Designing a minibinder for a STAS/SEC14 domain protein

A phenylalanine sits on a helix of the target, a STAS/SEC14 domain-containing protein from Christiangramia, with a second phenylalanine one turn away and an asparagine-rich loop nearby. All structures and outcomes here are computed, so they are predictions of binding rather than measurements.

Target sequence: MSASQKQVELGFVNLSFYKDHVISSIKEGSVIELEEINALLNECKKFFGDKPHIYISIRKNNYNVNPLMYSLLNDYKALKGIAIVTGKPQTLSTAIFESKFAHLPFKVFVNLEEAKLWVKNAI

Starting binder, 82 residues: SEELRKKALRLAKEILYILERAKAAARGVFDYSGEINFTKALIKVIENVDLSDKVIEHRIKALEELIPEYREQLAEIEAANQ

Modelled complex:
């Protein structure tokens, strides 16, 4: 059982904040549009300020992210990388496709423990 | 620039076509729906949002890397269907 410093629920997502990373669990079937992206960015900026951190997304099922999100991340310097955690082949394929449109380190893992190890090395 | 925007749109529409063909040829064996949906949303963003040339150029580079990869996948699927 992990202990987060803060938990935030936004209806479409549960965010668990730690010193140097946030773990995001987006509801099955969600479509992430500009409003959802801005809400996520605002919560991360509020918690971390200028502190380096990693965003870890647990993708249990496919959901769609509006590509505008990757444009908005260009100005978010405190975010040092994105980790996707999924064991499903289709979710893996989609995440790799999306990663080509990101300007920051973007890695995909099959389990959360590997993503957490990457956080230690990325920051 | 309008020229970069037109190029990005052409490439995005090209990979959408390839993905749709791959989906049809795979006959349910491979699921391309995530890639297709992302690409459709990408086209809408390129058409409707005022993006900087830096962002558009990055989109173009990503598309130029993905197109040959998915064209090869399509060719492999089509060959397997013979």
């Amino acid at each position: 059982m992990s202990a987060s410093q803060k938990q935030v629920e936004l209806g479409f997502v549960n965010l668990s904040f730690y010193k140097d990373h946030v773990i995001s669990s987006i509801k099955e079937g969600s479509v992430i549009e500009l409003e959802e992206i801005n809400a996520l960015l605002n919560e991360c900026k509020k918690f971390f300020g200028d502190k380096p951190h990693i965003y870890i997304s647990i993708r249990k099922n496919n959901y769609n992210v509006n590509p505008l999100m990757y444009s908005l991340l260009n100005d978010y310097k405190a975010l040092k990388g994105i980790a996707i955690v999924t064991g499903k082949p289709q979710t893996l394929s989609t995440a790799i496709f999306e990663s080509k449109f990101a300007h920051l380190p973007f890695k995909v893992f099959v389990n959360l423990e590997e993503a957490k190890l990457w956080v230690k090395n990325a920051i | 620039s309008e020229e970069l925007r037109k190029k990005a749109l052409r490439l995005a529409k090209e990979i959408l076509y390839i993905l749709e063909r791959a989906k049809a040829a795979a006959r349910g064996v491979f699921d391309y729906s995530g890639e297709i949906n992302f690409t459709k949303a990408l086209i809408k963003v390129i058409e409707n949002v005022d993006l900087s040339d830096k962002v558009i150029e990055h989109r173009i580079k990503a598309l130029e890397e993905l197109i040959p990869e998915y064209r090869e996948q399509l060719a492999e699927i089509e060959a397997a269907n013979q």

The target's two rings, Phe97 and Phe101, meet mostly the binder's second and third helices. Every edit is made to the running best binder.

What does F30D+F38E do, placing acids in a loop and in helix 2? Computed binding goes down, and the start is kept. Binder position 30 has no lasting contact either way. Glu38 gives up Phe38's packing against target Tyr70, Phe97 and Phe101, and hydrogen-bonds to the Val65 backbone near the like-charged Glu98. Either edit could be responsible.

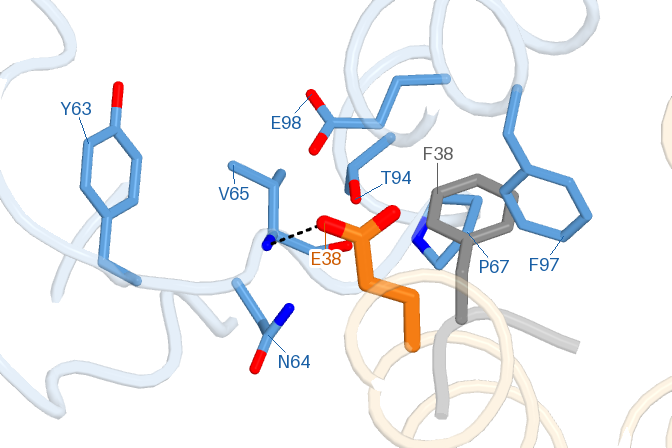
F38E near target Val65, Pro67, Phe97 and Glu98, with the old side chain gray, the new one orange and target residues blue. These views use one predicted model apiece and draw its polar contacts as dashes; only those that persist from model to model count as bonds in the text.

How does G34D+F38E, both in helix 2, compare? It ranks far worse and is dropped. Binder Gly34 only grazes target Asn64, Gln90 and Thr94. An aspartate may not fit there, but the variant cannot be placed reliably, so this remains a guess.

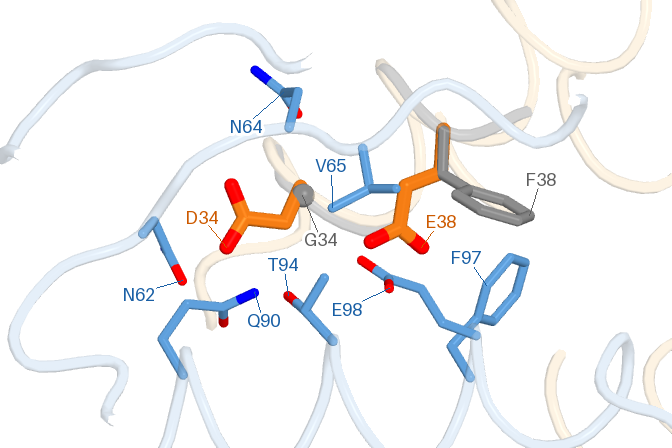
G34D+F38E laid onto the earlier design's pose, near target Asn64, Gln90, Thr94 and Glu98.

What follows from K7R+R59L, in helices 1 and 3? Computed binding goes up, making this the running best. Binder Leu59 loses the arginine's hydrogen bonds to target Ser71 and the Pro67 backbone but stays against Phe101, while binder Glu69 gains a salt bridge to target Lys100. Position 7 stays off the interface. Leucine plausibly suits the aromatic neighbor, though neither edit is tested alone.

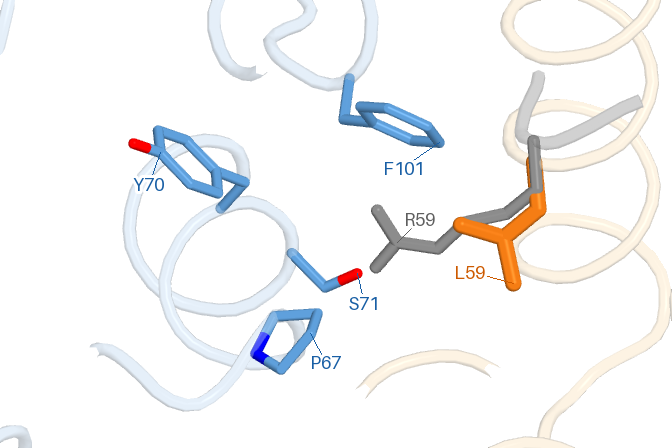
R59L beside target Pro67, Tyr70, Ser71 and Phe101.

What about L42S+E69F, in helices 2 and 3? The pair is expected to hurt badly and is discarded. The small, polar Ser42 keeps the leucine's contact with target Pro67 but no longer reaches Phe101. Phe69 forfeits the salt bridge to target Lys100 and finds no steady partner. Both losses may contribute.

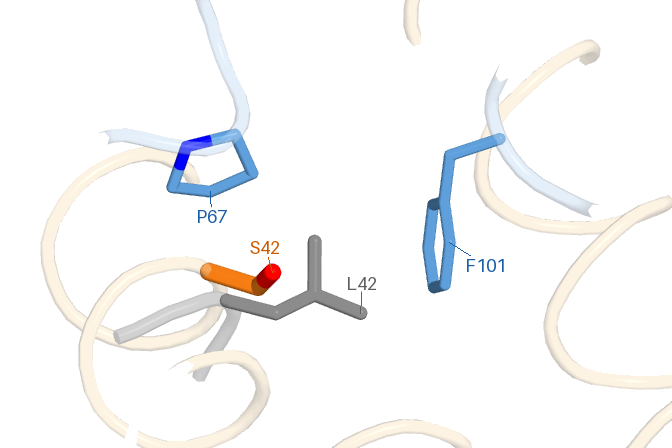
L42S beside target Pro67 and Phe101.

Where does I15A+D31N, in helix 1 and the following loop, rank? About level, so the running best stands. Ala15 loses the isoleucine's contact with target Phe97, and Asn31 only brushes target Gln90, where the aspartate rested. Both contacts seem dispensable.

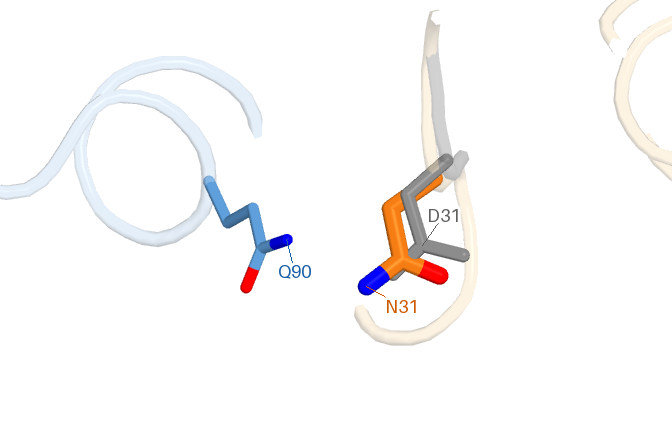
D31N beside target Gln90.

How does helix 2 take E35D+N37F? Computed binding drops sharply, and neither edit is kept. Binder Glu35 hydrogen-bonds to target Ser93 and lies against Thr94 and Phe97, whereas Asn37 hardly meets target Asn64. The shorter aspartate may fall short of Ser93, but there is no trustworthy model of the complex to check.

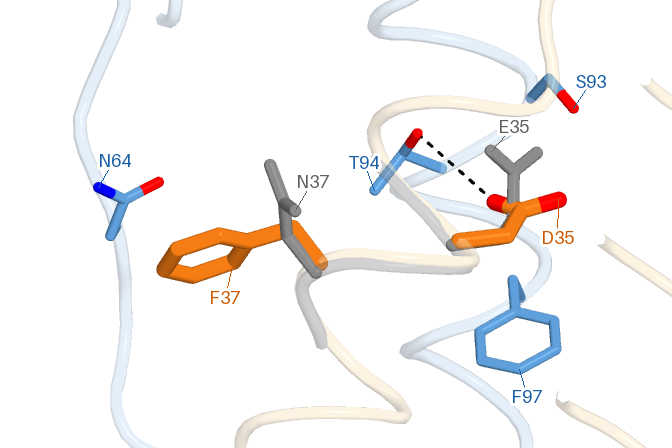
E35D+N37F near target Asn64, Ser93, Thr94 and Phe97.

What does lengthening a loop acid with D31E do? Computed binding is essentially unchanged, and Asp31 stays. Glu31 adds a hydrogen bond to target Gln90, while binder Glu69 loses its salt bridge. An extra hydrogen bond need not improve a design.

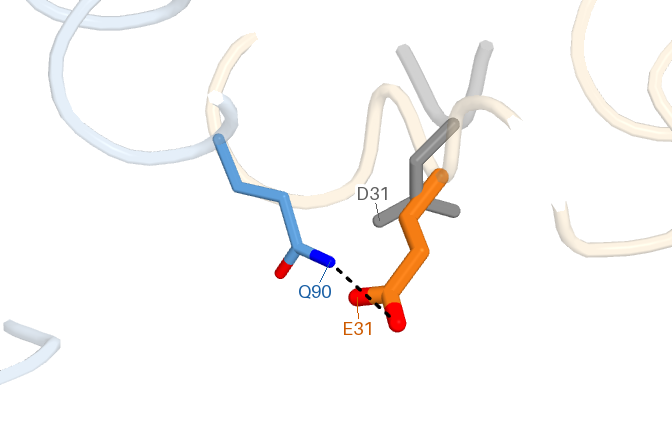
D31E beside target Gln90.

What happens with the larger side chains of L42F+L66W, in helices 2 and 3? The variant ranks far worse and is set aside. Phe42 keeps the leucine's partners, and Trp66 adds contact with target Ile96 and a hydrogen bond to the Phe97 backbone. However, binder Leu59 leaves target Phe101, and binder Val49 leaves target Leu68. The added bulk may disturb neighboring packing.

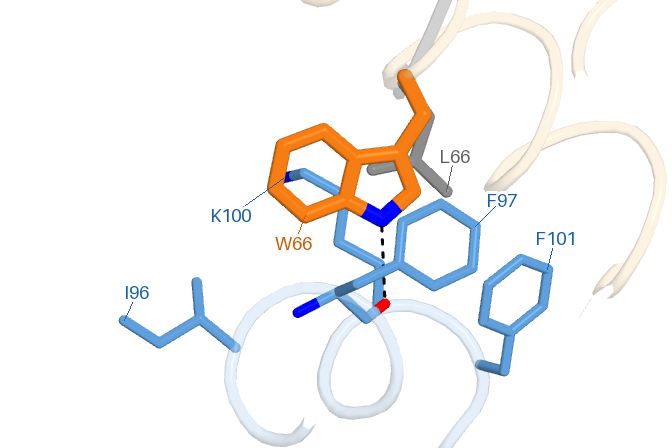
L66W among target Ile96, Phe97, Lys100 and Phe101.

How does E35Q+F38Y fare in helix 2? It ranks about the same and is not adopted. Gln35 preserves the hydrogen bond to target Ser93 and the contact with Phe97, and Tyr38 meets the same residues as the phenylalanine. This suggests that reach and hydrogen bonding matter more than charge at position 35.

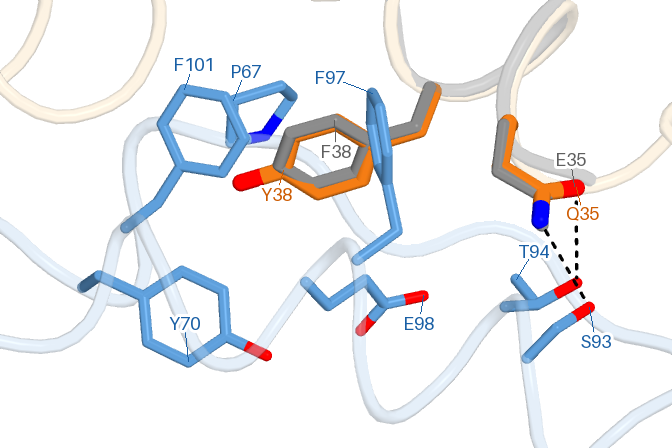
E35Q+F38Y near target Pro67, Ser93, Phe97 and Phe101.

What if the loop takes a hydrophobic residue, with D31I? Computed binding hardly moves, leaving the running best as it is. Ile31 makes only glancing contact with target Gln90, and binder Glu69 again loses its salt bridge. Neither interaction appears decisive.

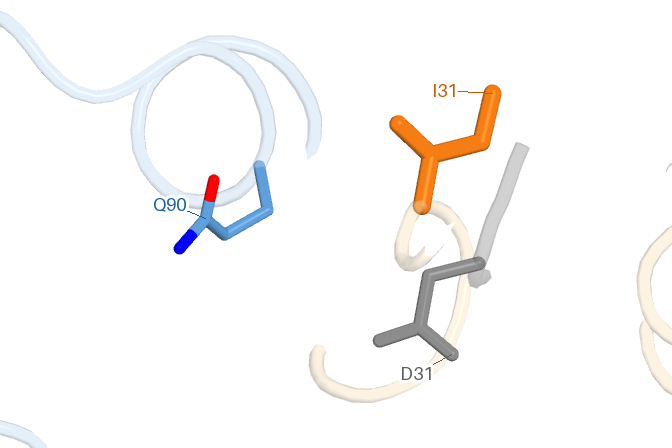
D31I beside target Gln90.

What does F38E do on its own? It is expected to help, and it joins the running best. Binder position 38 trades its aromatic packing for a salt bridge with the target's Arg59 and hydrogen bonds to Asn64 and the Val65 backbone. Binder Ala41 also gains a backbone hydrogen bond to target Asn66. These partners probably outweigh repulsion from target Glu98. The earlier trials with F38E carried a second acidic edit and lacked K7R+R59L, and either difference could explain their outcomes.

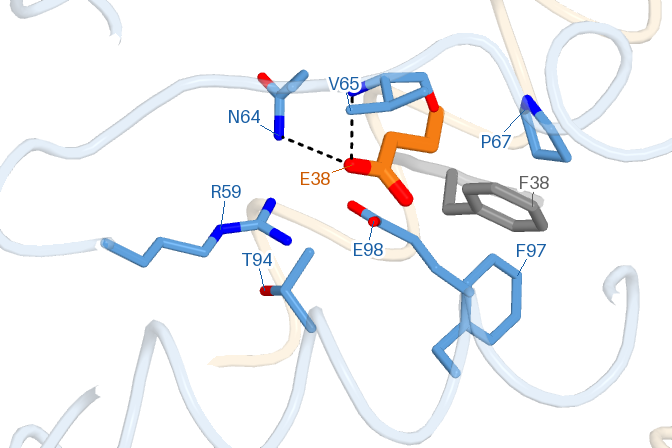
F38E near target Arg59, Asn64, Val65 and Glu98.

What comes of the aromatic pair L19Y+E35F, in helices 1 and 2? Computed binding falls steeply, and the pair is rejected. Both original residues touch target Phe97, and phenylalanine cannot replace Glu35's hydrogen bond to target Ser93. With no dependable placement for the variant, the cause stays uncertain.

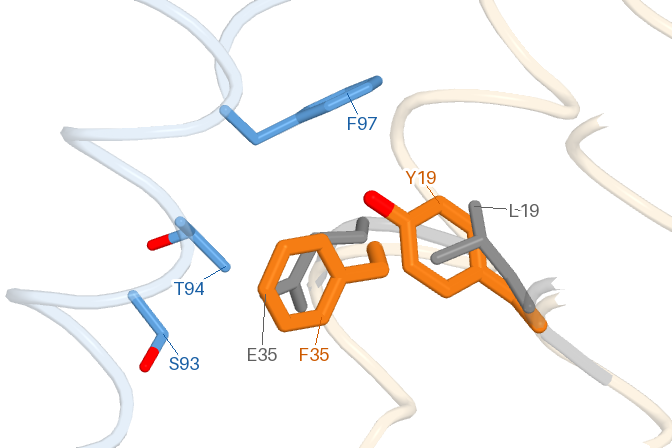
L19Y+E35F near target Ser93, Thr94 and Phe97.

And E35L+A62V, in helices 2 and 3? This ranks worse, so the running best holds. Val62 adds target Lys100 to the alanine's contact with Phe101. Leu35 lies against target Ser93, Thr94 and Phe97 without a hydrogen bond, and binder Glu38 loses its salt bridge. The lost polar interactions are a likely cause.

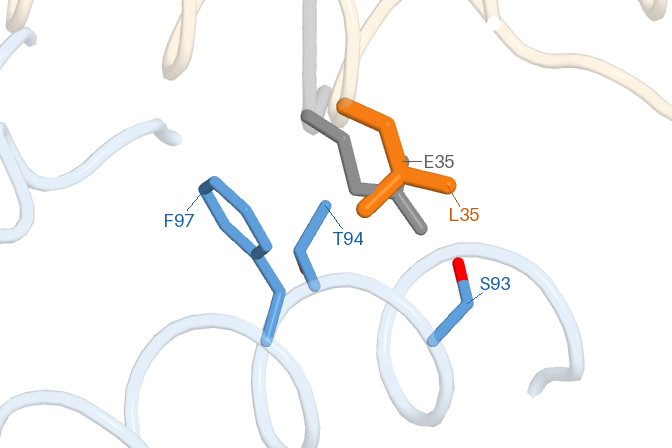
E35L beside target Ser93, Thr94 and Phe97.

What results from E38F+K61Q, which returns the ring to helix 2? Computed binding goes down, and Glu38 is retained. Phe38 regains target Tyr70, Phe97 and Phe101 but surrenders the bonds to target Arg59, Asn64 and Val65. Binder position 61, in helix 3, has no steady contact. The result agrees with the trial of F38E alone.

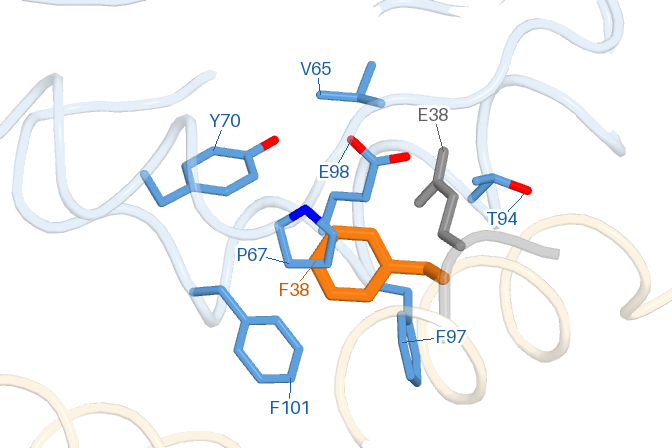
E38F among target Pro67, Tyr70, Phe97 and Phe101.

How does L51V+A62V, in a loop and helix 3, turn out? It ranks better and becomes the running best. Val51 largely withdraws from target Leu68, while Val62 again spans Lys100 and Phe101, this time with binder Glu35 intact. Valine may fill that space better than alanine, but the two edits cannot be separated.

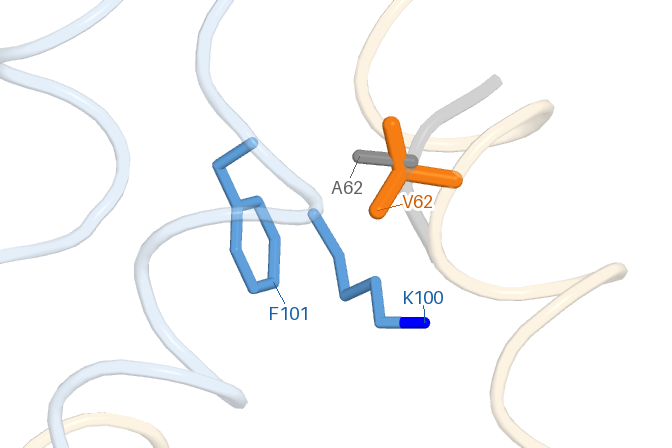
A62V beside target Lys100 and Phe101.

What does shortening two helix 2 acids with E35D+E38D do? It is expected to hurt greatly and is not kept. The charges are unchanged, so the aspartates may simply fail to reach target Ser93, Arg59 and Asn64 as the glutamates do. No reliable bound structure is available to confirm this.

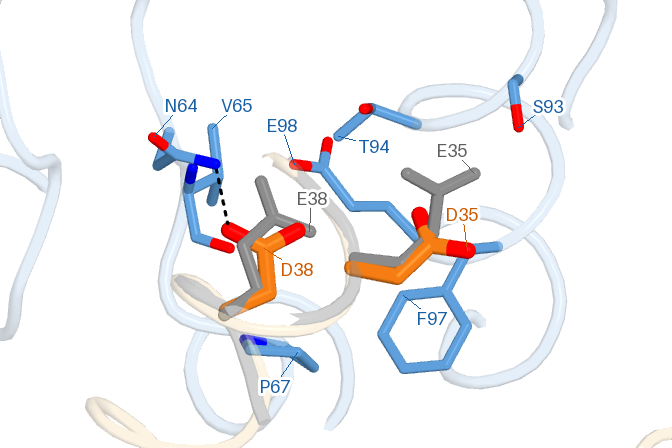
E35D+E38D near target Asn64, Val65, Ser93 and Phe97.

The overall best design carries K7R+F38E+L51V+R59L+A62V. It ranks far better than the start, and its interface is predicted with confidence.

Final binder: SEELRKRALRLAKEILYILERAKAAARGVFDYSGEINETKALIKVIENVDVSDKVIEHLIKVLEELIPEYREQLAEIEAANQ

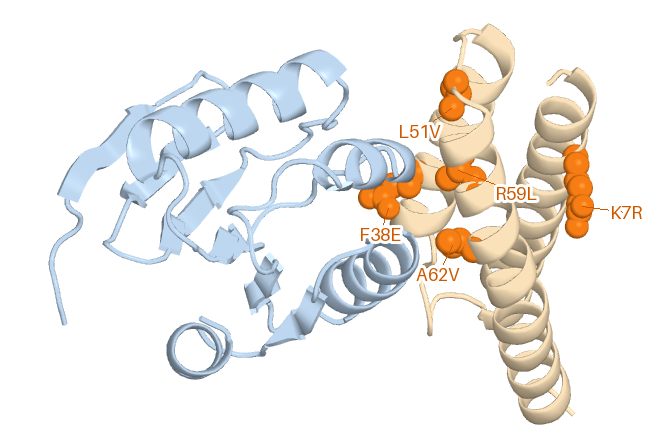
The final complex, with the target pale blue, the binder pale orange and side chains that differ from the start as orange spheres.

The predictions favor a binder with long polar side chains on helix 2. Glutamate at position 38 engages target Arg59, Asn64 and Val65, and is the only gain traced to a single edit. Position 35 suits glutamate, or possibly glutamine, reaching target Ser93. On helix 3, the favored design covers target Phe97, Lys100 and Phe101 with aliphatic residues at 59, 62, 63 and 66, while binder Leu42, Val45 and Val55 cover target Leu68. Binder position 31 tolerates varied chemistry. Judging from paired edits, the things to avoid are shortened acids at 35 and 38, hydrophobic residues at 35, serine at 42, bulky aromatics at 42 and 66, and perhaps added acids at 30 and 34.